# Changing a minibinder against a NIPSNAP protein

Our target is a NIPSNAP domain-containing protein from Aeoliella mucimassa. The site is mostly beta strands, with some loops and a little helix, so it offers both backbone for hydrogen bonding and nonpolar side chains for packing.

Here is the target: MGVESGEGYLSAFLLLRVHHDEPCFASIDSQLLLAFAGMPKLQLPKQPSGVLELRTYHSHSESKARRKIEMFNDGEITVFQKSGFDTVLFGESLYGPGLPHLTYLLAADDMESNKANWNTFINHPEWKAMKDLPKYADTVTNIEKVYLAPTAFSEV

And here is our starting minibinder, 89 residues long: MAIILGSDIDDDDGNVNSRLFIFGPGGSLVFILNINFAKNATPEQKIKVYEEAIKELEEMIKEAKSPIDKMALKAAIKQLEEMIKELKQ

In silico complex, binder last:
């Protein structure tokens, strides 16, 4: 039911690896995410959408990672939604290098809208009320982000 | 199940050309596959990487327990096969 429901997926996905530190012409990486309780199903972005932003947060320990996920579930996801983002997915990574980490995907009409949404987010009263709560201190050690142009969306 | 495809729009270093495949097979699990190429990668080198990714996805299908998951992995393979087809033209 809880984590056990994904055990077959974990076995299948452990075959992929990241070789980023090797001198090579390509690398392949993969993540299997368990969606956060606050948004348990992936949602396609609205159309039109001109930019996707993929973000990965790393934590020093499992307990700090749990605290950051709690922060997302207890209000941060809602602040993203109120700030104008299309929230596509939020999930914790179940395997791979650099654990513990979480990954989420946001969409916006274009880069300008994306920047405006972030400005709304950082100034949002609900964000300001939670961002400095001591229980969430030092939950993120590293942030990776990638901007992508969407090329296809489909439901199957 | 949902599929999202994206290409890297931030190419500041000139060394990476990313293709991102995101699959939501249903329920709370989401699979992300990211393939990064150096800008000097040849079409033949890219084909080999896509073929290796297909082999890994085929192994994942053998272990998948859900028909929906198998369908998502097969869709990913189909997309990689299309990329190979374009490189051979």

Every structure and binding effect we discuss is computed, and none is measured in a laboratory.

At the outset, the binder's first strand pairs with the target's C-terminal stretch, A149 to V156, and its third strand, with the flanking loops, runs along target F25 to A35. Each mutant is made from the running best and compared with it, and changes are always in the binder.

## 1. F31I

We begin in the third strand, where F31 rests against target F13 and S30. With isoleucine there, the mutant ranks about the same, so we keep phenylalanine. I31 holds on to target F13 but not S30, and binder L29 loses target L34. A smaller nonpolar side chain apparently suffices.

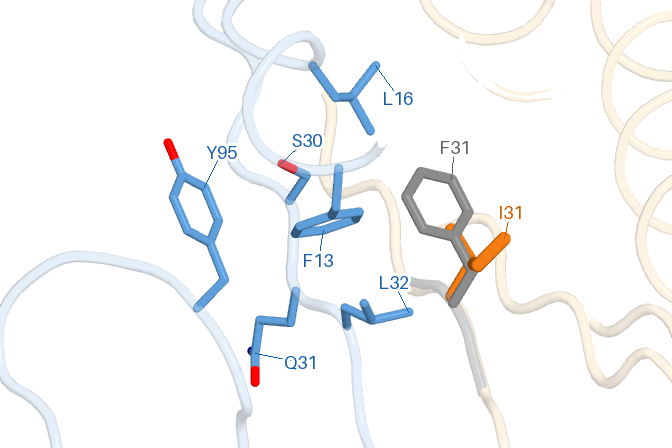
F31I near target F13, S30 and L32, with the old side chain gray, the new one orange and target residues blue. Only one of the repeated predictions is pictured each time, with dashes for its possible hydrogen bonds; the description keeps to bonds found in a majority of the models.

## 2. G6A

G6, in the first strand, only grazes target L148 through T151. Alanine comes out ahead in the prediction and joins the running best. Its methyl group meets target L148, probably filling a small gap, and alanine also suits a strand better than flexible glycine does.

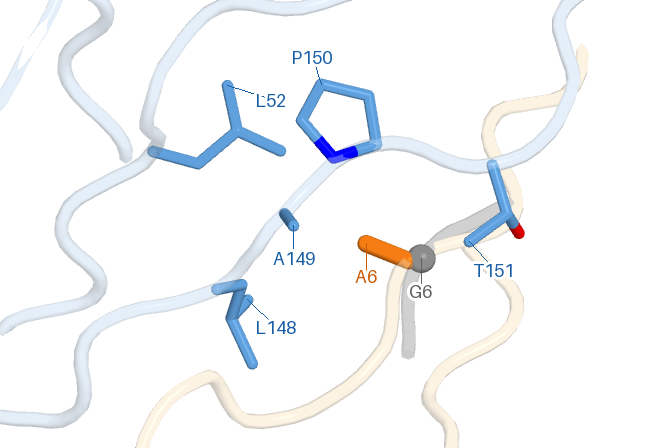
G6A beside target L52 and L148 through T151.

## 3. E52R

Next we reverse a charge in the first helix, where E52 has no lasting contact with the target. The ranking hardly moves, and glutamate stays. Arginine merely brushes target H20, presumably too lightly to matter.

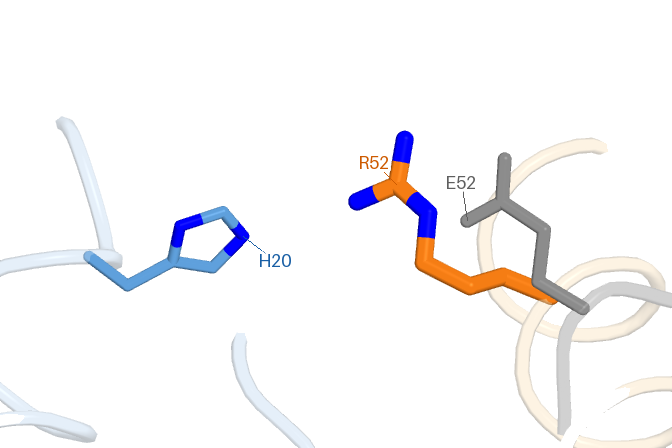
E52R and target H20.

## 4. F31P/N34D

Both changes fall in the third strand. F31 touches target F13, L16 and S30, while N34 hydrogen-bonds to target D29 through backbone and side chain. The pair ranks worse and is dropped.

P31 touches target F13 and L32, and D34 keeps the backbone bond but loses the side-chain one. Proline may distort the strand, or aspartate may repel target D29; this mutant cannot separate the two.

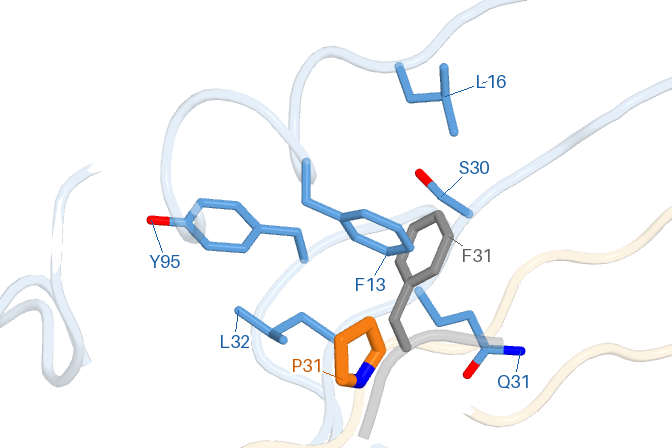
F31P among target F13, L16, S30 and L32.

## 5. L29D

L29 opens the third strand and leans on target L34. Aspartate outperforms it in silico, so we carry L29D forward. The new side chain sits against target Y9 and L10 and hydrogen-bonds to the L10 backbone. That polar partner probably explains why a charge suits this otherwise greasy neighborhood.

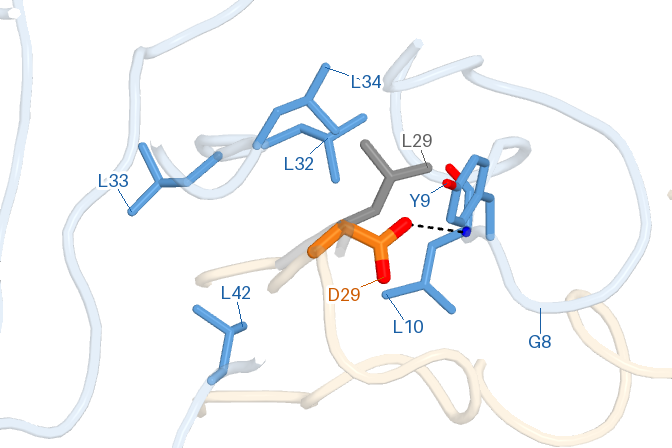
L29D with target Y9, L10 and L34.

## 6. F31H

Back at F31, now in contact with target S30, we try histidine. This mutant ranks far worse and is set aside. H31 touches target L32 instead, and binder D29 loses target Y9. Since isoleucine is tolerated in the starting design, nonpolar character seems to count for more than a ring.

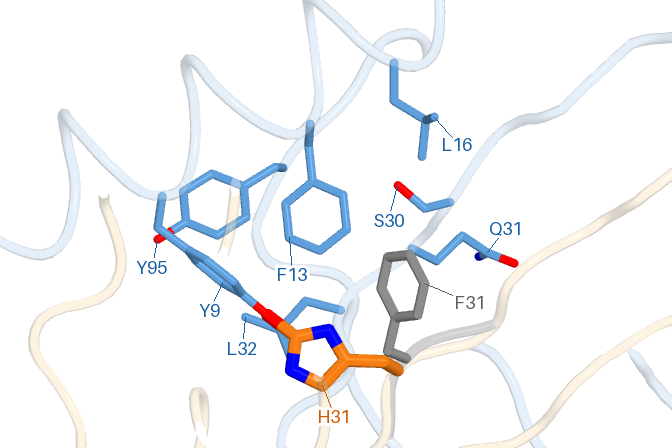
F31H near target Y9, F13, S30 and L32.

## 7. F37M

At the far end of the third strand, F37 lies against target A26. Methionine comes out about level in the prediction, leaving the running best unchanged. M37 only skims target F25 and A26, which suggests that the ring's contact contributes little.

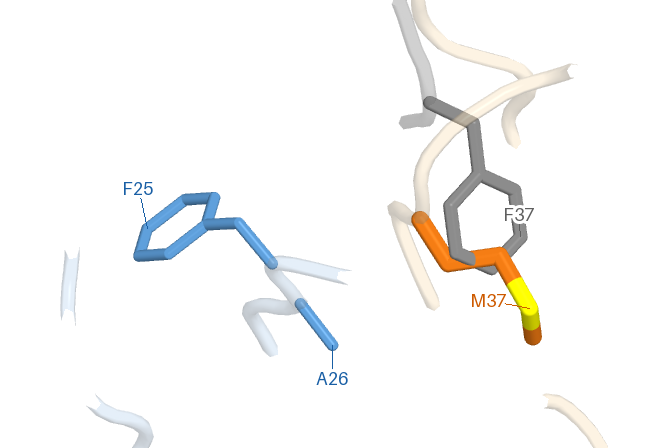
F37M beside target F25 and A26.

## 8. V30A

V30, also in the third strand, pairs its backbone with target L33 and nestles against target L33 and L42. Alanine underperforms in silico, and we keep valine. The backbone bond survives, but both side-chain contacts go, so a methyl group is probably too short for this hydrophobic patch.

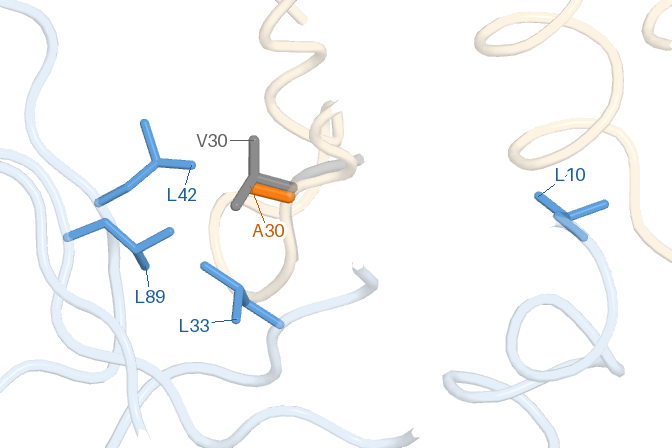
V30A with target L10, L33, L42 and L89.

## 9. I4F/Q45N

I4, in the first strand, contacts target P45 and F153, and Q45, in the first helix, contacts target F25. The mutant comes out behind in the prediction, and neither change is kept.

F4 retains target P45 and trades F153 for L44 and L105, while N45 still reaches target F25. The bulky ring may fit less well, though either change could be responsible.

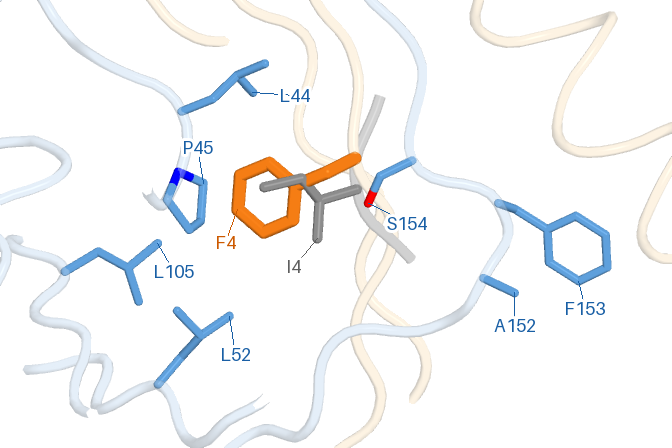
I4F among target L44, P45, L105 and F153.

## 10. D8G/I32L

D8, in the first strand, touches target V146 and L148. I32, in the third, touches target Q31 and L33 and pairs with the Q31 backbone. Together the changes rank better, giving us a new running best.

G8 makes only glancing contact, while L32 stays with target Q31 and swaps L33 for L54. Elsewhere, binder Q79 gains target A152, and binder S28 hydrogen-bonds to the backbone of target P40. Removing a charge beside nonpolar residues may help, as may leucine's different reach, but we cannot credit either alone.

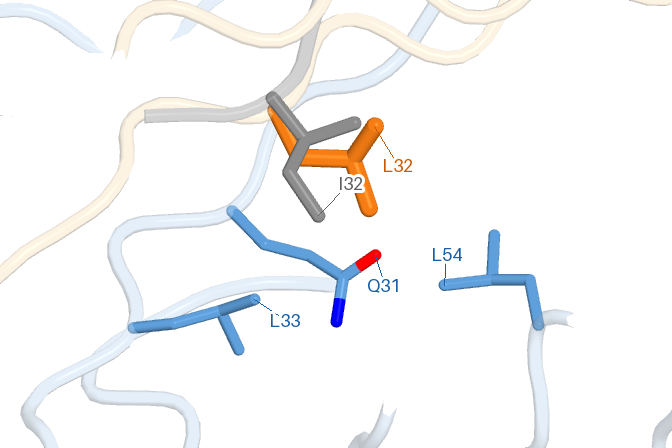
I32L with target Q31, L33 and L54.

## 11. Q79E

Over in the second helix, Q79 touches target A152 and hydrogen-bonds to target S154. Glutamate comes out far behind in the prediction, so glutamine stays. E79 makes no stable contact with the target. The shapes are nearly identical, so the likely cause is the added charge or the loss of the amide's hydrogen-bond donor.

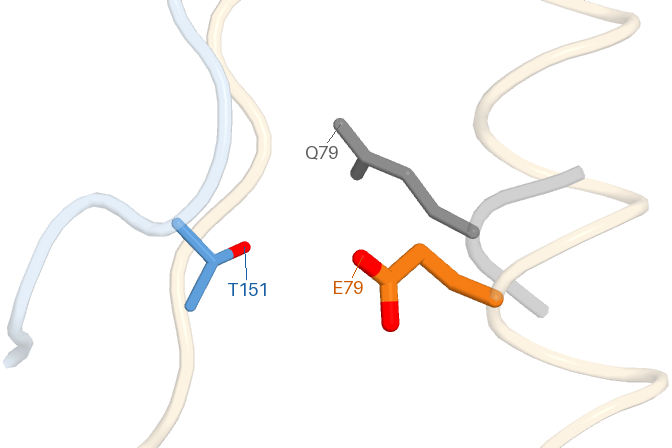
Q79E near target T151, with the old binder laid onto the new pose.

## 12. L5A

L5, in the first strand, hydrogen-bonds through its backbone to target T151 and A152. Alanine underperforms by a wide margin in silico and is discarded.

Those bonds persist, yet the binder shifts, and its L20 replaces R19 against target L54 and L148. The contacts at position 5 do not explain this; perhaps leucine helps hold the binder's own fold in shape.

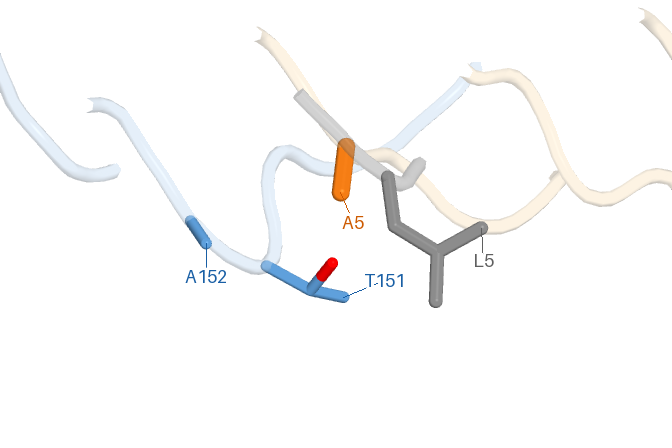
L5A beside target T151 and A152.

## 13. E59K

E59, in the first helix, has no regular partner on the target. With lysine, the ranking is essentially unchanged, and the running best stands. K59 finds no partner either, which probably explains the indifference to charge.

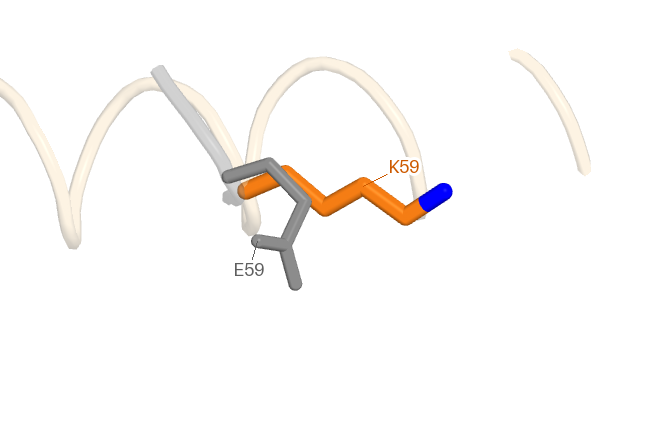
E59K, with no target residue close enough to draw.

## 14. F31L/L33K

In the third strand, F31 touches target S30, and binder L33 touches target V18 and I28. This mutant ranks far worse, and we keep neither change. It cannot be placed reliably on the target, so we have no new contacts to read. Lysine on a hydrophobic patch is a plausible cause, but neither change is tested alone.

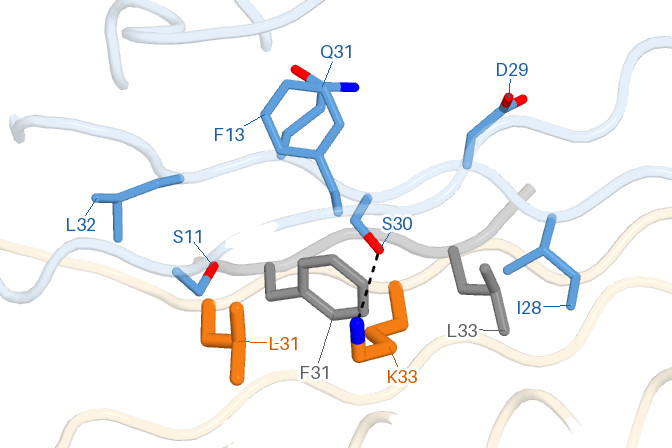
F31L/L33K near target F13, I28, S30 and L32.

## 15. S28E

S28, in the loop before the third strand, touches target Y9, pairs with the backbone of target A35 and hydrogen-bonds to that of target P40. Glutamate falls far behind in the prediction, so serine remains.

Of these contacts, only the A35 bond survives, and the binder moves on the target. Serine's hydroxyl can donate to a backbone carbonyl, a job the longer, charged glutamate probably cannot take over.

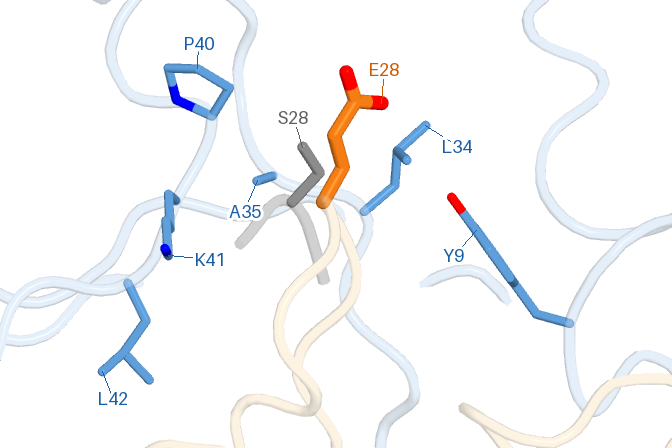
S28E among target Y9, A35, P40 and K41.

## 16. N34P

N34, in the third strand, pairs with the backbone of target D29 and also hydrogen-bonds to target D29 and Q31. Proline ranks far worse and is not kept. No dependable model of the complex emerges. Proline lacks both a backbone NH and asparagine's amide, so it likely disrupts the strand pairing and the side-chain bonds together.

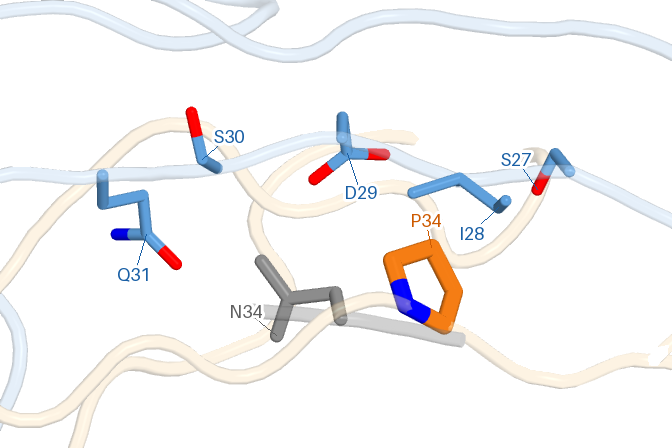
N34P near target D29 and Q31, with the mutant laid onto the earlier design's pose.

## What this target wants

The best design carries G6A/D8G/L29D/I32L and ranks far better than the start, with a confidently predicted interface.

Here is its sequence: MAIILASGIDDDDGNVNSRLFIFGPGGSDVFLLNINFAKNATPEQKIKVYEEAIKELEEMIKEAKSPIDKMALKAAIKQLEEMIKELKQ

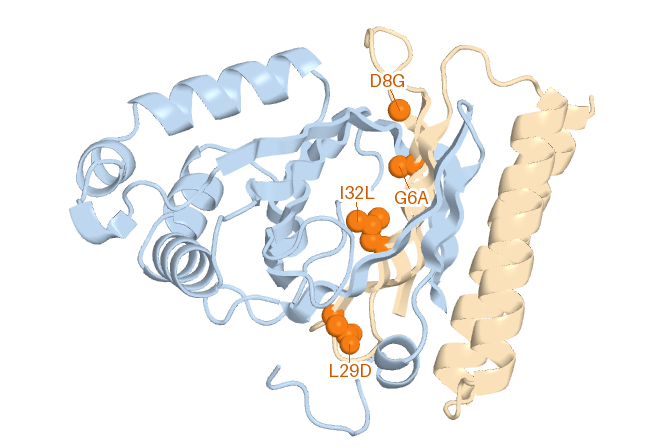
The final complex, with the target pale blue, the binder pale orange and side chains that differ from the start as orange spheres.

The predictions favor a binder whose first strand pairs along target Y147 to V156 and whose third strand pairs along target F25 to A35. Nonpolar side chains support that pairing: alanine at binder position 6 against target L148, valine at 30 against target L33 and L42, and phenylalanine or isoleucine at 31. Leucine at 5 is strongly preferred to alanine, for reasons that remain unclear. Binder I4, G8, L32 and L33 are also favored, though only on the evidence of paired changes.

The favored polar residues have specific partners: binder S28 and D29 bond to the target backbone at P40 and L10, binder N34 to target D29 and Q31, and binder Q79 to target S154.

The predictions disfavor proline in the third strand, histidine at 31, glutamate at 28 or 79, alanine at 5 or 30, and possibly lysine at 33. Reversing the charge at 52 or 59, where the binder has little or no target contact, makes almost no predicted difference.